Engineer: The target is a ubiquitin-like domain-containing protein from Streblomastix strix, possibly just one domain of it: MKALNLGVKVNQRQTQFNLLVVQNMEVKYLRTRIAAQLDASPDQIYLTFQKKEVSDKNRDGQDNTLLDYNIRGNCWVQAQVVEAEGLKL

The starting minibinder is: SSEMEVILFVLELLEQITDGPSLEFADEVLEEMLEFAENNPDLSAEELAPMFARMIMAMYEEYQRRKRQ

Computed backbone of the complex, before any changes:
């Protein structure tokens, strides 16, 4: 098993940070860790890699991993915090 | 899975305990903690968590000591 540094670029804030990950990590856990770093809910995090959406599950409802998106060490994913439309008290 | 749960917890501890750990150190810690969990299947997550924290801190202190020499 190999630990990898994954760069996360936050488009809205023009900031970036690194996370320590493994290739067999499920995308849902990556989303949760990014959300925690940004003080947001996982549901608010929109992820892309190489201009493709990075989703938690495939068409068959199976959990995607970083390897499924060919996310390997020393690369960047893009994150955007999406506010829920119409969310009011 | 229980293995992924251990991995996630170890990664969190590494980020909390160290200031940007080297990938080599992170690999060493992951291997050691996974082996420890495998060799101690009767320990609950509640019991493992503080043991991992102490073990990682000790490994980090040793790692830092070696780098200074």
């Amino acid at each position: 098993m190999k630990a990898l540094n994954l760069g996360v670029k936050v488009n809205q804030r023009q900031t970036q940070f690194n996370l320590l990950v493994v290739q067999n990590m499920e995308v849902k856990y990556l989303r949760t860790r990014i959300a925690a770093q940004l003080d947001a809910s996982p549901d608010q995090i929109y992820l892309t890699f190489q201009k493709k959406e990075v989703s938690d599950k495939n068409r068959d409802g199976q959990d995607n991993t970083l390897l499924d998106y060919n996310i390997r060490g020393n690369c960047w994913v893009q994150a955007q915090v999406v506010e829920a439309e119409g969310l009011k008290l | 899975s229980s293995e992924m749960e251990v991995i996630l917890f170890v990664l969190e501890l590494l980020e909390q305990i160290t200031d940007g750990p080297s990938l080599e150190f992170a690999d060493e810690v992951l291997e050691e903690m996974l082996e420890f969990a495998e060799n101690n299947p009767d320990l609950s997550a509640e019991e493992l968590a503080p043991m991992f924290a102490r073990m990682i801190m000790a490994m980090y202190e040793e790692y830092q000591r070696r780098k200074r020499q």

Analyst: All structures here, and all verdicts on whether a mutation helps, harms or maintains binding, are computed rather than measured.

Engineer: In the binder's first helix, what about phenylalanine in place of Leu14 and glutamine in place of Glu15? Leu14 rests against the target's Leu20, while Glu15 hydrogen-bonds to that residue's backbone and forms a salt bridge with the target's Arg33.

Analyst: The predicted effect is neutral, so the baseline stays. Phe14 still meets the target's Leu20. Gln15 loses the salt bridge but lies against that leucine and hydrogen-bonds to the target's backbone at Asn18 and Leu20, which may compensate.

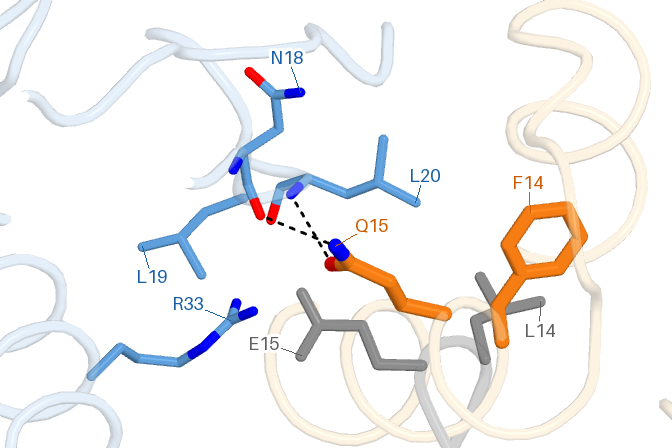
Phenylalanine in place of Leu14 and glutamine in place of Glu15 near the target's Asn18, Leu20 and Arg33, with old side chains gray, new ones orange and target residues blue. The close-ups each come from a single predicted structure, whose polar contacts are dashed; some don't hold up in repeat predictions, and the text doesn't count them.

Engineer: How about aspartate in place of Met4, valine in place of Pro21 and isoleucine in place of Leu30? Met4, in the first helix, contacts the target's Asn24, Met25 and Tyr29. The loop's Pro21 only grazes the target's Leu20, and the second helix's Leu30 brushes its Ala3 and Val22.

Analyst: This variant is predicted to weaken binding, and yields no reliable bound structure. A short, charged aspartate probably cannot replace methionine's nonpolar packing, though the other mutations may contribute.

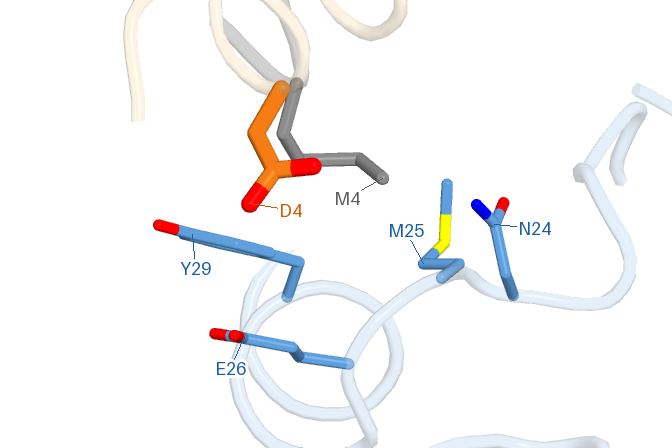
Aspartate in place of Met4, with the target's Asn24, Met25, Glu26 and Tyr29.

Engineer: And glutamine in place of Leu11, arginine in place of Met57 and tryptophan in place of Tyr60? Leu11, in the first helix, sits against the target's Leu20 and Val21. The others, in the third helix, make no lasting contact.

Analyst: The predicted effect is strongly negative, and the binder's placement becomes uncertain. Glutamine puts a polar amide against a hydrophobic strand, a plausible cost, but the third-helix mutations could also disturb the fold.

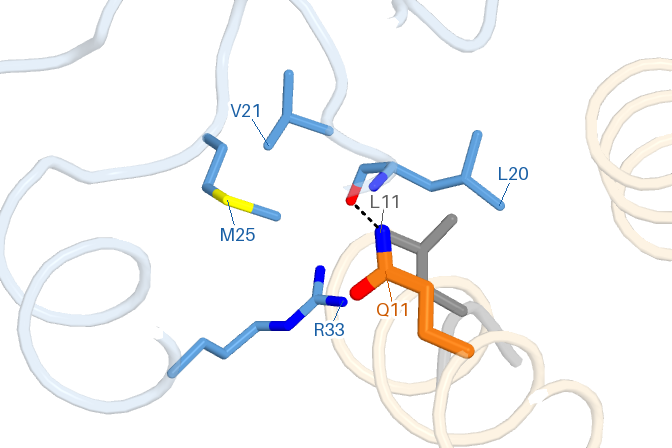
Glutamine in place of Leu11, with the target's Leu20, Val21, Met25 and Arg33.

Engineer: What about lysine in place of Glu3 and serine in place of Asp27? Glu3, in the first helix, has no steady partner. Asp27, in the second, touches the target's Lys2 and hydrogen-bonds to its Ala3 backbone.

Analyst: The pair is predicted to strengthen binding and enters the baseline. Ser27 keeps both interactions, and Lys3 grazes the target's Met1. The binder's Glu31 gains a hydrogen bond to that methionine's backbone, its Leu30 settles on the target's Ala3, and its Leu23 shifts from Ala3 to the target's Asn5. A smaller serine may seat this helix better, but neither mutation is tested alone.

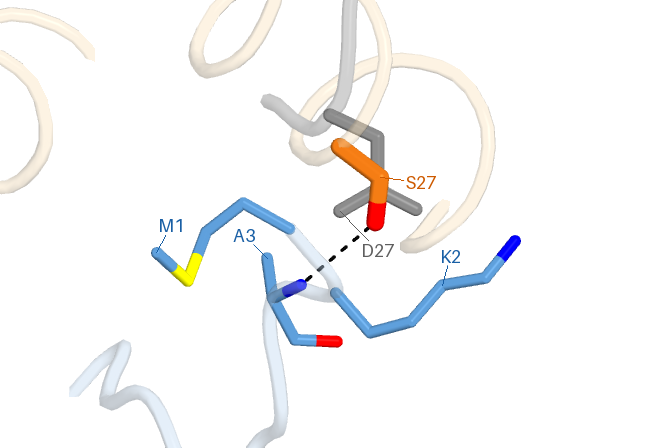
Serine in place of Asp27, with the target's Met1, Lys2 and Ala3.

Engineer: Suppose we put glutamine in place of Met4, phenylalanine in place of Glu15 and threonine in place of Glu31. Met4 lies on the target's Asn24, Met25 and Tyr29, Glu15 bonds to its Leu20 and Arg33, and Glu31 to its Met1.

Analyst: That is predicted to weaken binding greatly. Thr31 keeps its bond and Gln4 adds backbone bonds to the target's Asn24 and Glu26, but Phe15 finds no steady partner. The binder's Leu8 and Leu11 also leave the target's Met25 and Val21, respectively. The new bonds apparently cannot repay those losses.

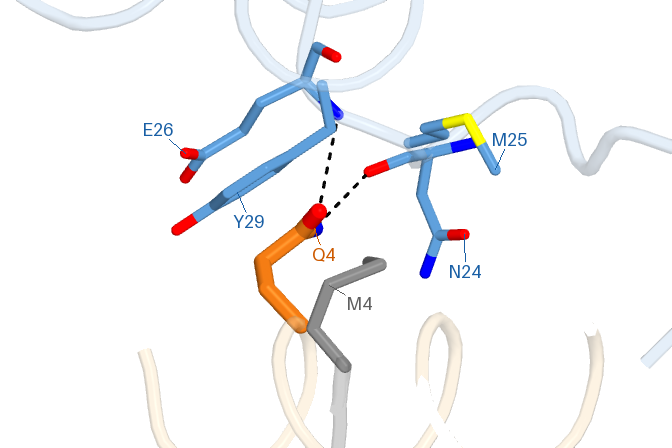
Glutamine in place of Met4, with the target's Asn24, Met25, Glu26 and Tyr29.

Engineer: What of arginine in place of Gly20, in a binder loop, and proline in place of Glu61, in the third helix? Neither original residue consistently touches the target.

Analyst: Here the predicted effect is negative. The replacements make no steady contact either, and the binder's Leu30 loses touch with the target's Met1. Proline lacks the backbone hydrogen a helix needs, so strain in the fold is a plausible cause.

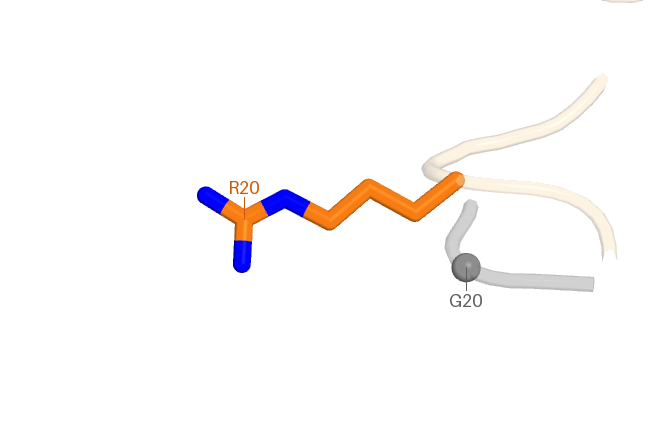
Arginine in place of Gly20, with no target residue close enough to draw.

Engineer: Take arginine in place of Gly20 again, with valine in place of Ile7 and arginine in place of Glu35. Ile7, in the first helix, contacts the target's Met1 and Val22, while Gly20 and the second helix's Glu35 have no regular partner.

Analyst: The predicted effect is positive, and all three join the baseline. Val7 keeps both contacts with a smaller nonpolar side chain, and neither arginine engages the target. The contacts don't explain the gain, since some disappear, including the bond from the binder's Glu15 to the target's Leu20. Still, Arg20 is tolerated here, which points to proline as the previous variant's problem.

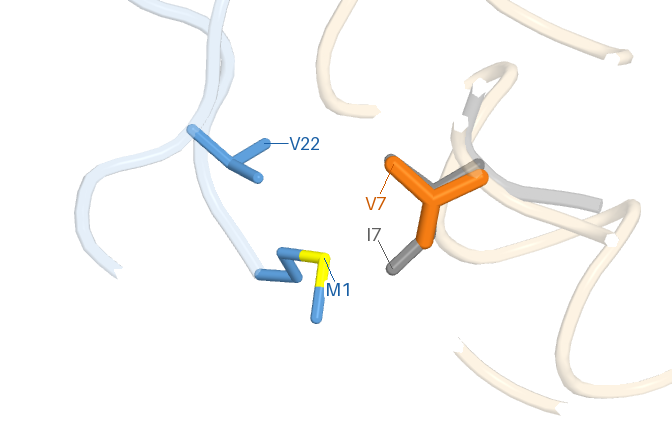
Valine in place of Ile7, with the target's Met1 and Val22.

Engineer: How do lysine in place of Met4 and threonine in place of Leu23 fare? Met4 covers the target's Asn24, Met25 and Tyr29, and Leu23, in the second helix, meets its Leu4 and Asn5.

Analyst: They are predicted to weaken binding sharply. Thr23 keeps the same neighbors. Lys4 trades methionine's packing for a salt bridge with the target's Glu26, and the binder's Leu8 loses the target's Met25. An exposed charge pair is probably a poor exchange for buried nonpolar surface.

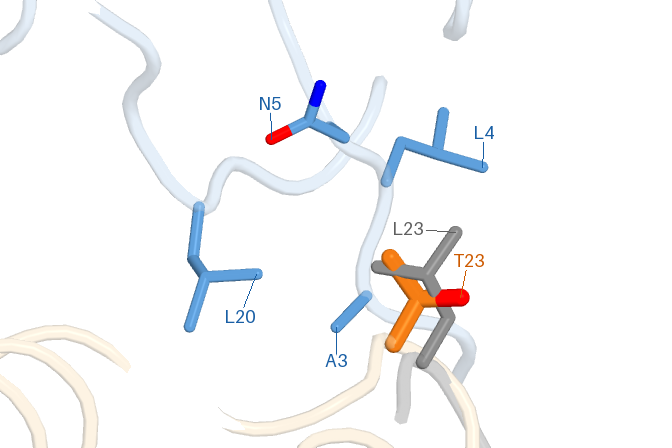
Threonine in place of Leu23, with the target's Ala3, Leu4, Asn5 and Leu20.

Engineer: And isoleucine in place of Leu23, with tyrosine in place of Glu31? Leu23 lies along the target's Leu4 and Asn5, and Glu31 bonds to its Met1 backbone.

Analyst: The predicted effect is very negative. Ile23 retains its partners, but Tyr31 loses the hydrogen bond, and the binder's Met4 slips off the target's Tyr29. The missing bond may matter, as may isoleucine's branching near the backbone, which suits helices less well.

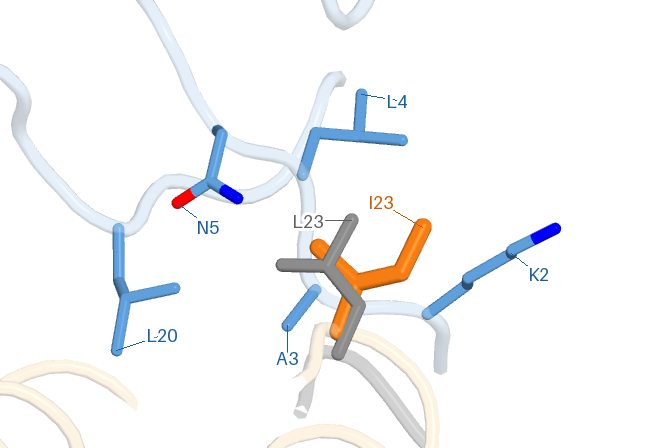
Isoleucine in place of Leu23, with the target's Lys2, Ala3, Leu4, Asn5 and Leu20.

Engineer: Consider phenylalanine in place of Leu11, isoleucine in place of Glu15 and serine in place of Ala26. Leu11 contacts the target's Leu20, Glu15 pairs with its Arg33, and Ala26, in the second helix, skims its Ala3 and Leu20.

Analyst: These are predicted to weaken binding severely, leaving no trustworthy model of the complex. The ring may crowd the target's strand, and isoleucine cannot form a salt bridge, but the effects can't be separated.

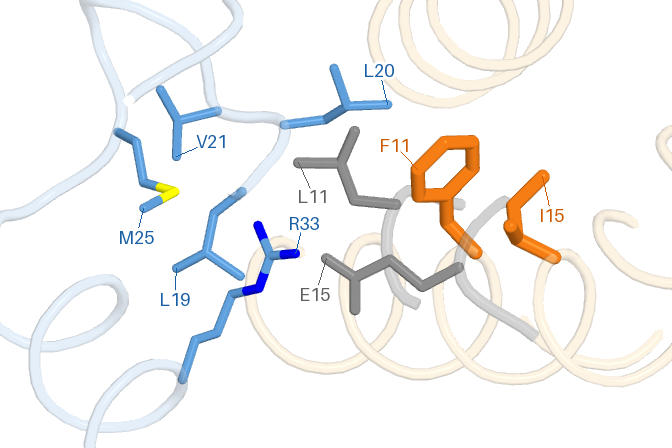
Phenylalanine in place of Leu11 and isoleucine in place of Glu15, with the target's Leu20, Val21 and Arg33.

Engineer: Within the second helix, what about leucine in place of Ala26 and isoleucine in place of Leu34? Ala26 lightly touches the target's Ala3 and Leu20, and Leu34 rests on its Met1.

Analyst: A large negative effect is predicted, with no dependable docked arrangement. Both positions stay nonpolar, so shape is the likely issue. Leucine may not fit in alanine's space.

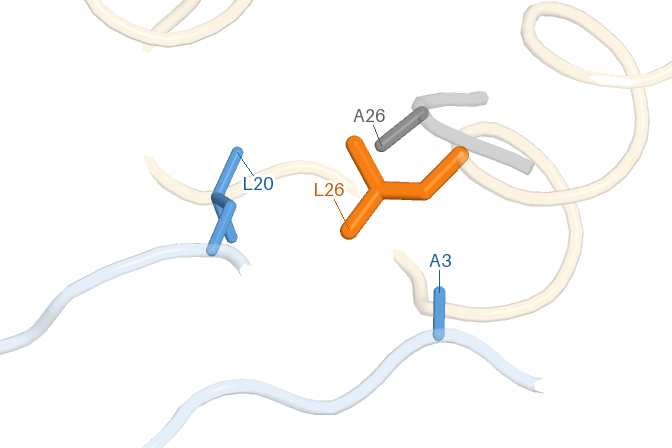
Leucine in place of Ala26, with the target's Ala3 and Leu20.

Engineer: What happens with histidine in place of Met4, alanine in place of Val7 and isoleucine in place of Leu14? Met4 contacts the target's Asn24, Met25 and Tyr29, Val7 its Met1 and Val22, and Leu14 its Leu20.

Analyst: The variant is predicted to weaken binding substantially. Ile14 holds its contact, but His4 reaches only the target's Asn24, and Ala7 hardly touches its Met1. Lost nonpolar packing at this end of the helix seems to outweigh the contacts regained farther along.

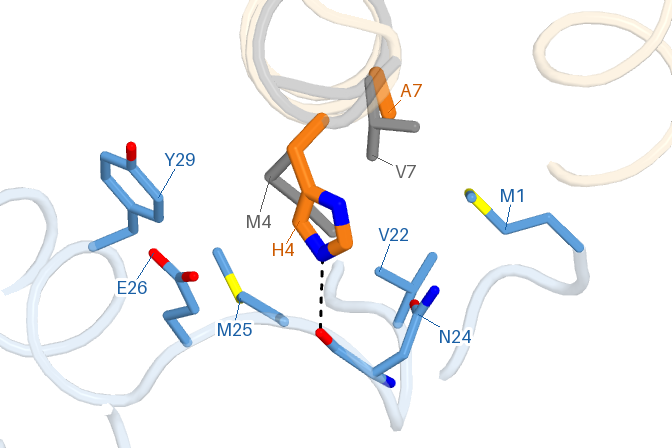
Histidine in place of Met4 and alanine in place of Val7, with the target's Met1, Val22, Asn24, Met25 and Tyr29.

Engineer: How about isoleucine in place of Val7, alanine in place of Glu15 and glycine in place of Leu30? Val7 touches the target's Met1 and Val22, Glu15 its Arg33, and Leu30 its Ala3.

Analyst: The predicted effect is heavily negative, and no convincing complex emerges. Earlier baselines accommodate isoleucine, so suspicion falls on the other two. Alanine removes the salt bridge, while glycine removes packing and tends to loosen helices.

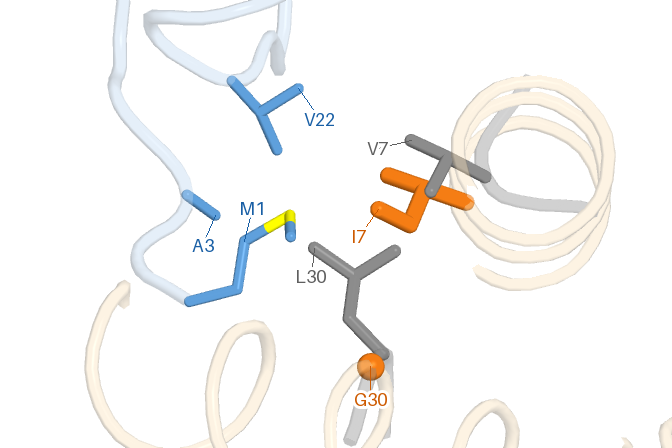
Isoleucine in place of Val7 and glycine in place of Leu30, with the target's Met1, Ala3 and Val22.

Engineer: And histidine in place of Met4, with aspartate in place of Ser27? Met4 spans the target's Asn24, Met25 and Tyr29, while Ser27 touches its Lys2 and bonds to its Ala3 backbone.

Analyst: Together they are predicted to weaken binding considerably. Asp27 preserves serine's interactions, whereas His4 merely grazes the target's Asn24. Losing methionine looks like the main cost, although restoring aspartate may also undo an earlier gain.

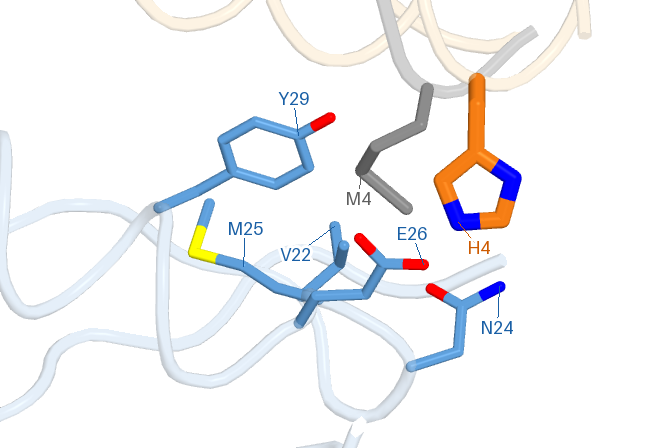
Histidine in place of Met4, with the target's Val22, Asn24, Met25, Glu26 and Tyr29.

Engineer: In the third helix, what about arginine in place of Glu46, arginine in place of Ala49 and tryptophan in place of Tyr60? None has a stable target contact.

Analyst: The effect is predicted to be negative. The new residues also stay off the target, yet the binder's Leu8 loses the target's Met25. Any influence is presumably indirect, and the contacts don't reveal how.

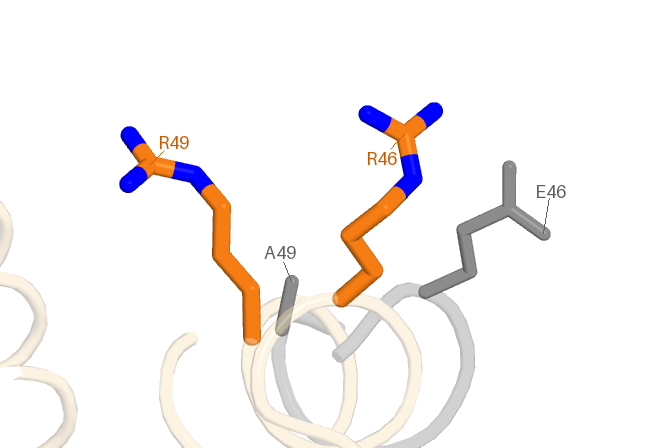
Arginine in place of Glu46 and of Ala49, with no target residue near enough to draw.

Engineer: What about arginine in place of Glu15, phenylalanine in place of Leu23 and tyrosine in place of Glu31? Glu15 pairs with the target's Arg33, Leu23 contacts its Leu4 and Asn5, and Glu31 bonds to its Met1.

Analyst: This is predicted to weaken binding markedly, and the binder has no well-defined position. Arg15 would face the target's like-charged Arg33, and the two rings may fit poorly, though no single cause is isolated.

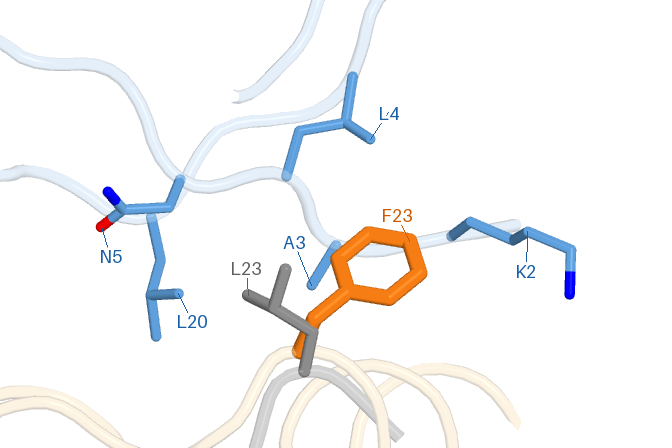
Phenylalanine in place of Leu23, overlaid on the baseline's pose, with the target's Lys2, Ala3, Leu4, Asn5 and Leu20.

Engineer: Which design is best overall?

Analyst: The baseline carrying Lys3, Val7, Arg20, Ser27 and Arg35. It has a confidently modelled interface and is predicted to bind far better than the start: SSKMEVVLFVLELLEQITDRPSLEFASEVLEEMLRFAENNPDLSAEELAPMFARMIMAMYEEYQRRKRQ

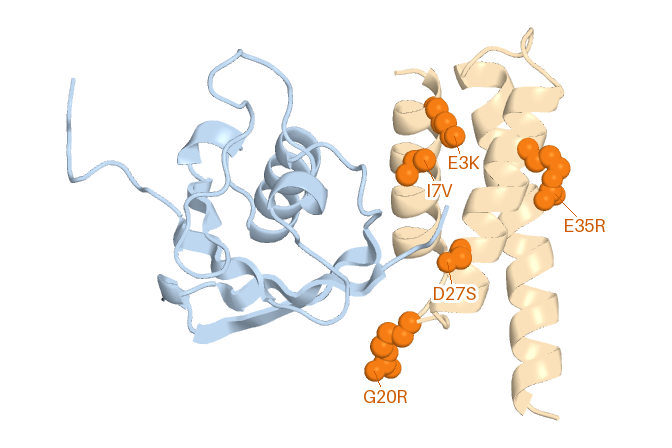
The final complex, with the target pale blue, the binder pale orange and side chains that differ from the start as orange spheres.

Engineer: What does this target want from a binder?

Analyst: The predictions favor a largely nonpolar face on the first helix. Met4 and Leu8 cover the target's Met25 and Tyr29, Val7 meets its Met1 and Val22, and Leu11 and Leu14 lie on its Leu20. Position 15 suits glutamate, facing the target's Arg33, or glutamine bonding to the nearby backbone.

On the second helix, they favor Leu23, Leu30 and Leu34 along the target's N-terminal residues, a small Ala26, and backbone hydrogen bonds from Ser27 and Glu31 to the target's Ala3 and Met1.

Since the mutations come in groups, the cautions are inferences. The predictions argue against polar or charged replacements for the binder's Met4, nonpolar or positive residues at 15, replacing Leu11 or Leu23, added bulk at 26, tyrosine at 31, and proline or glycine within the helices.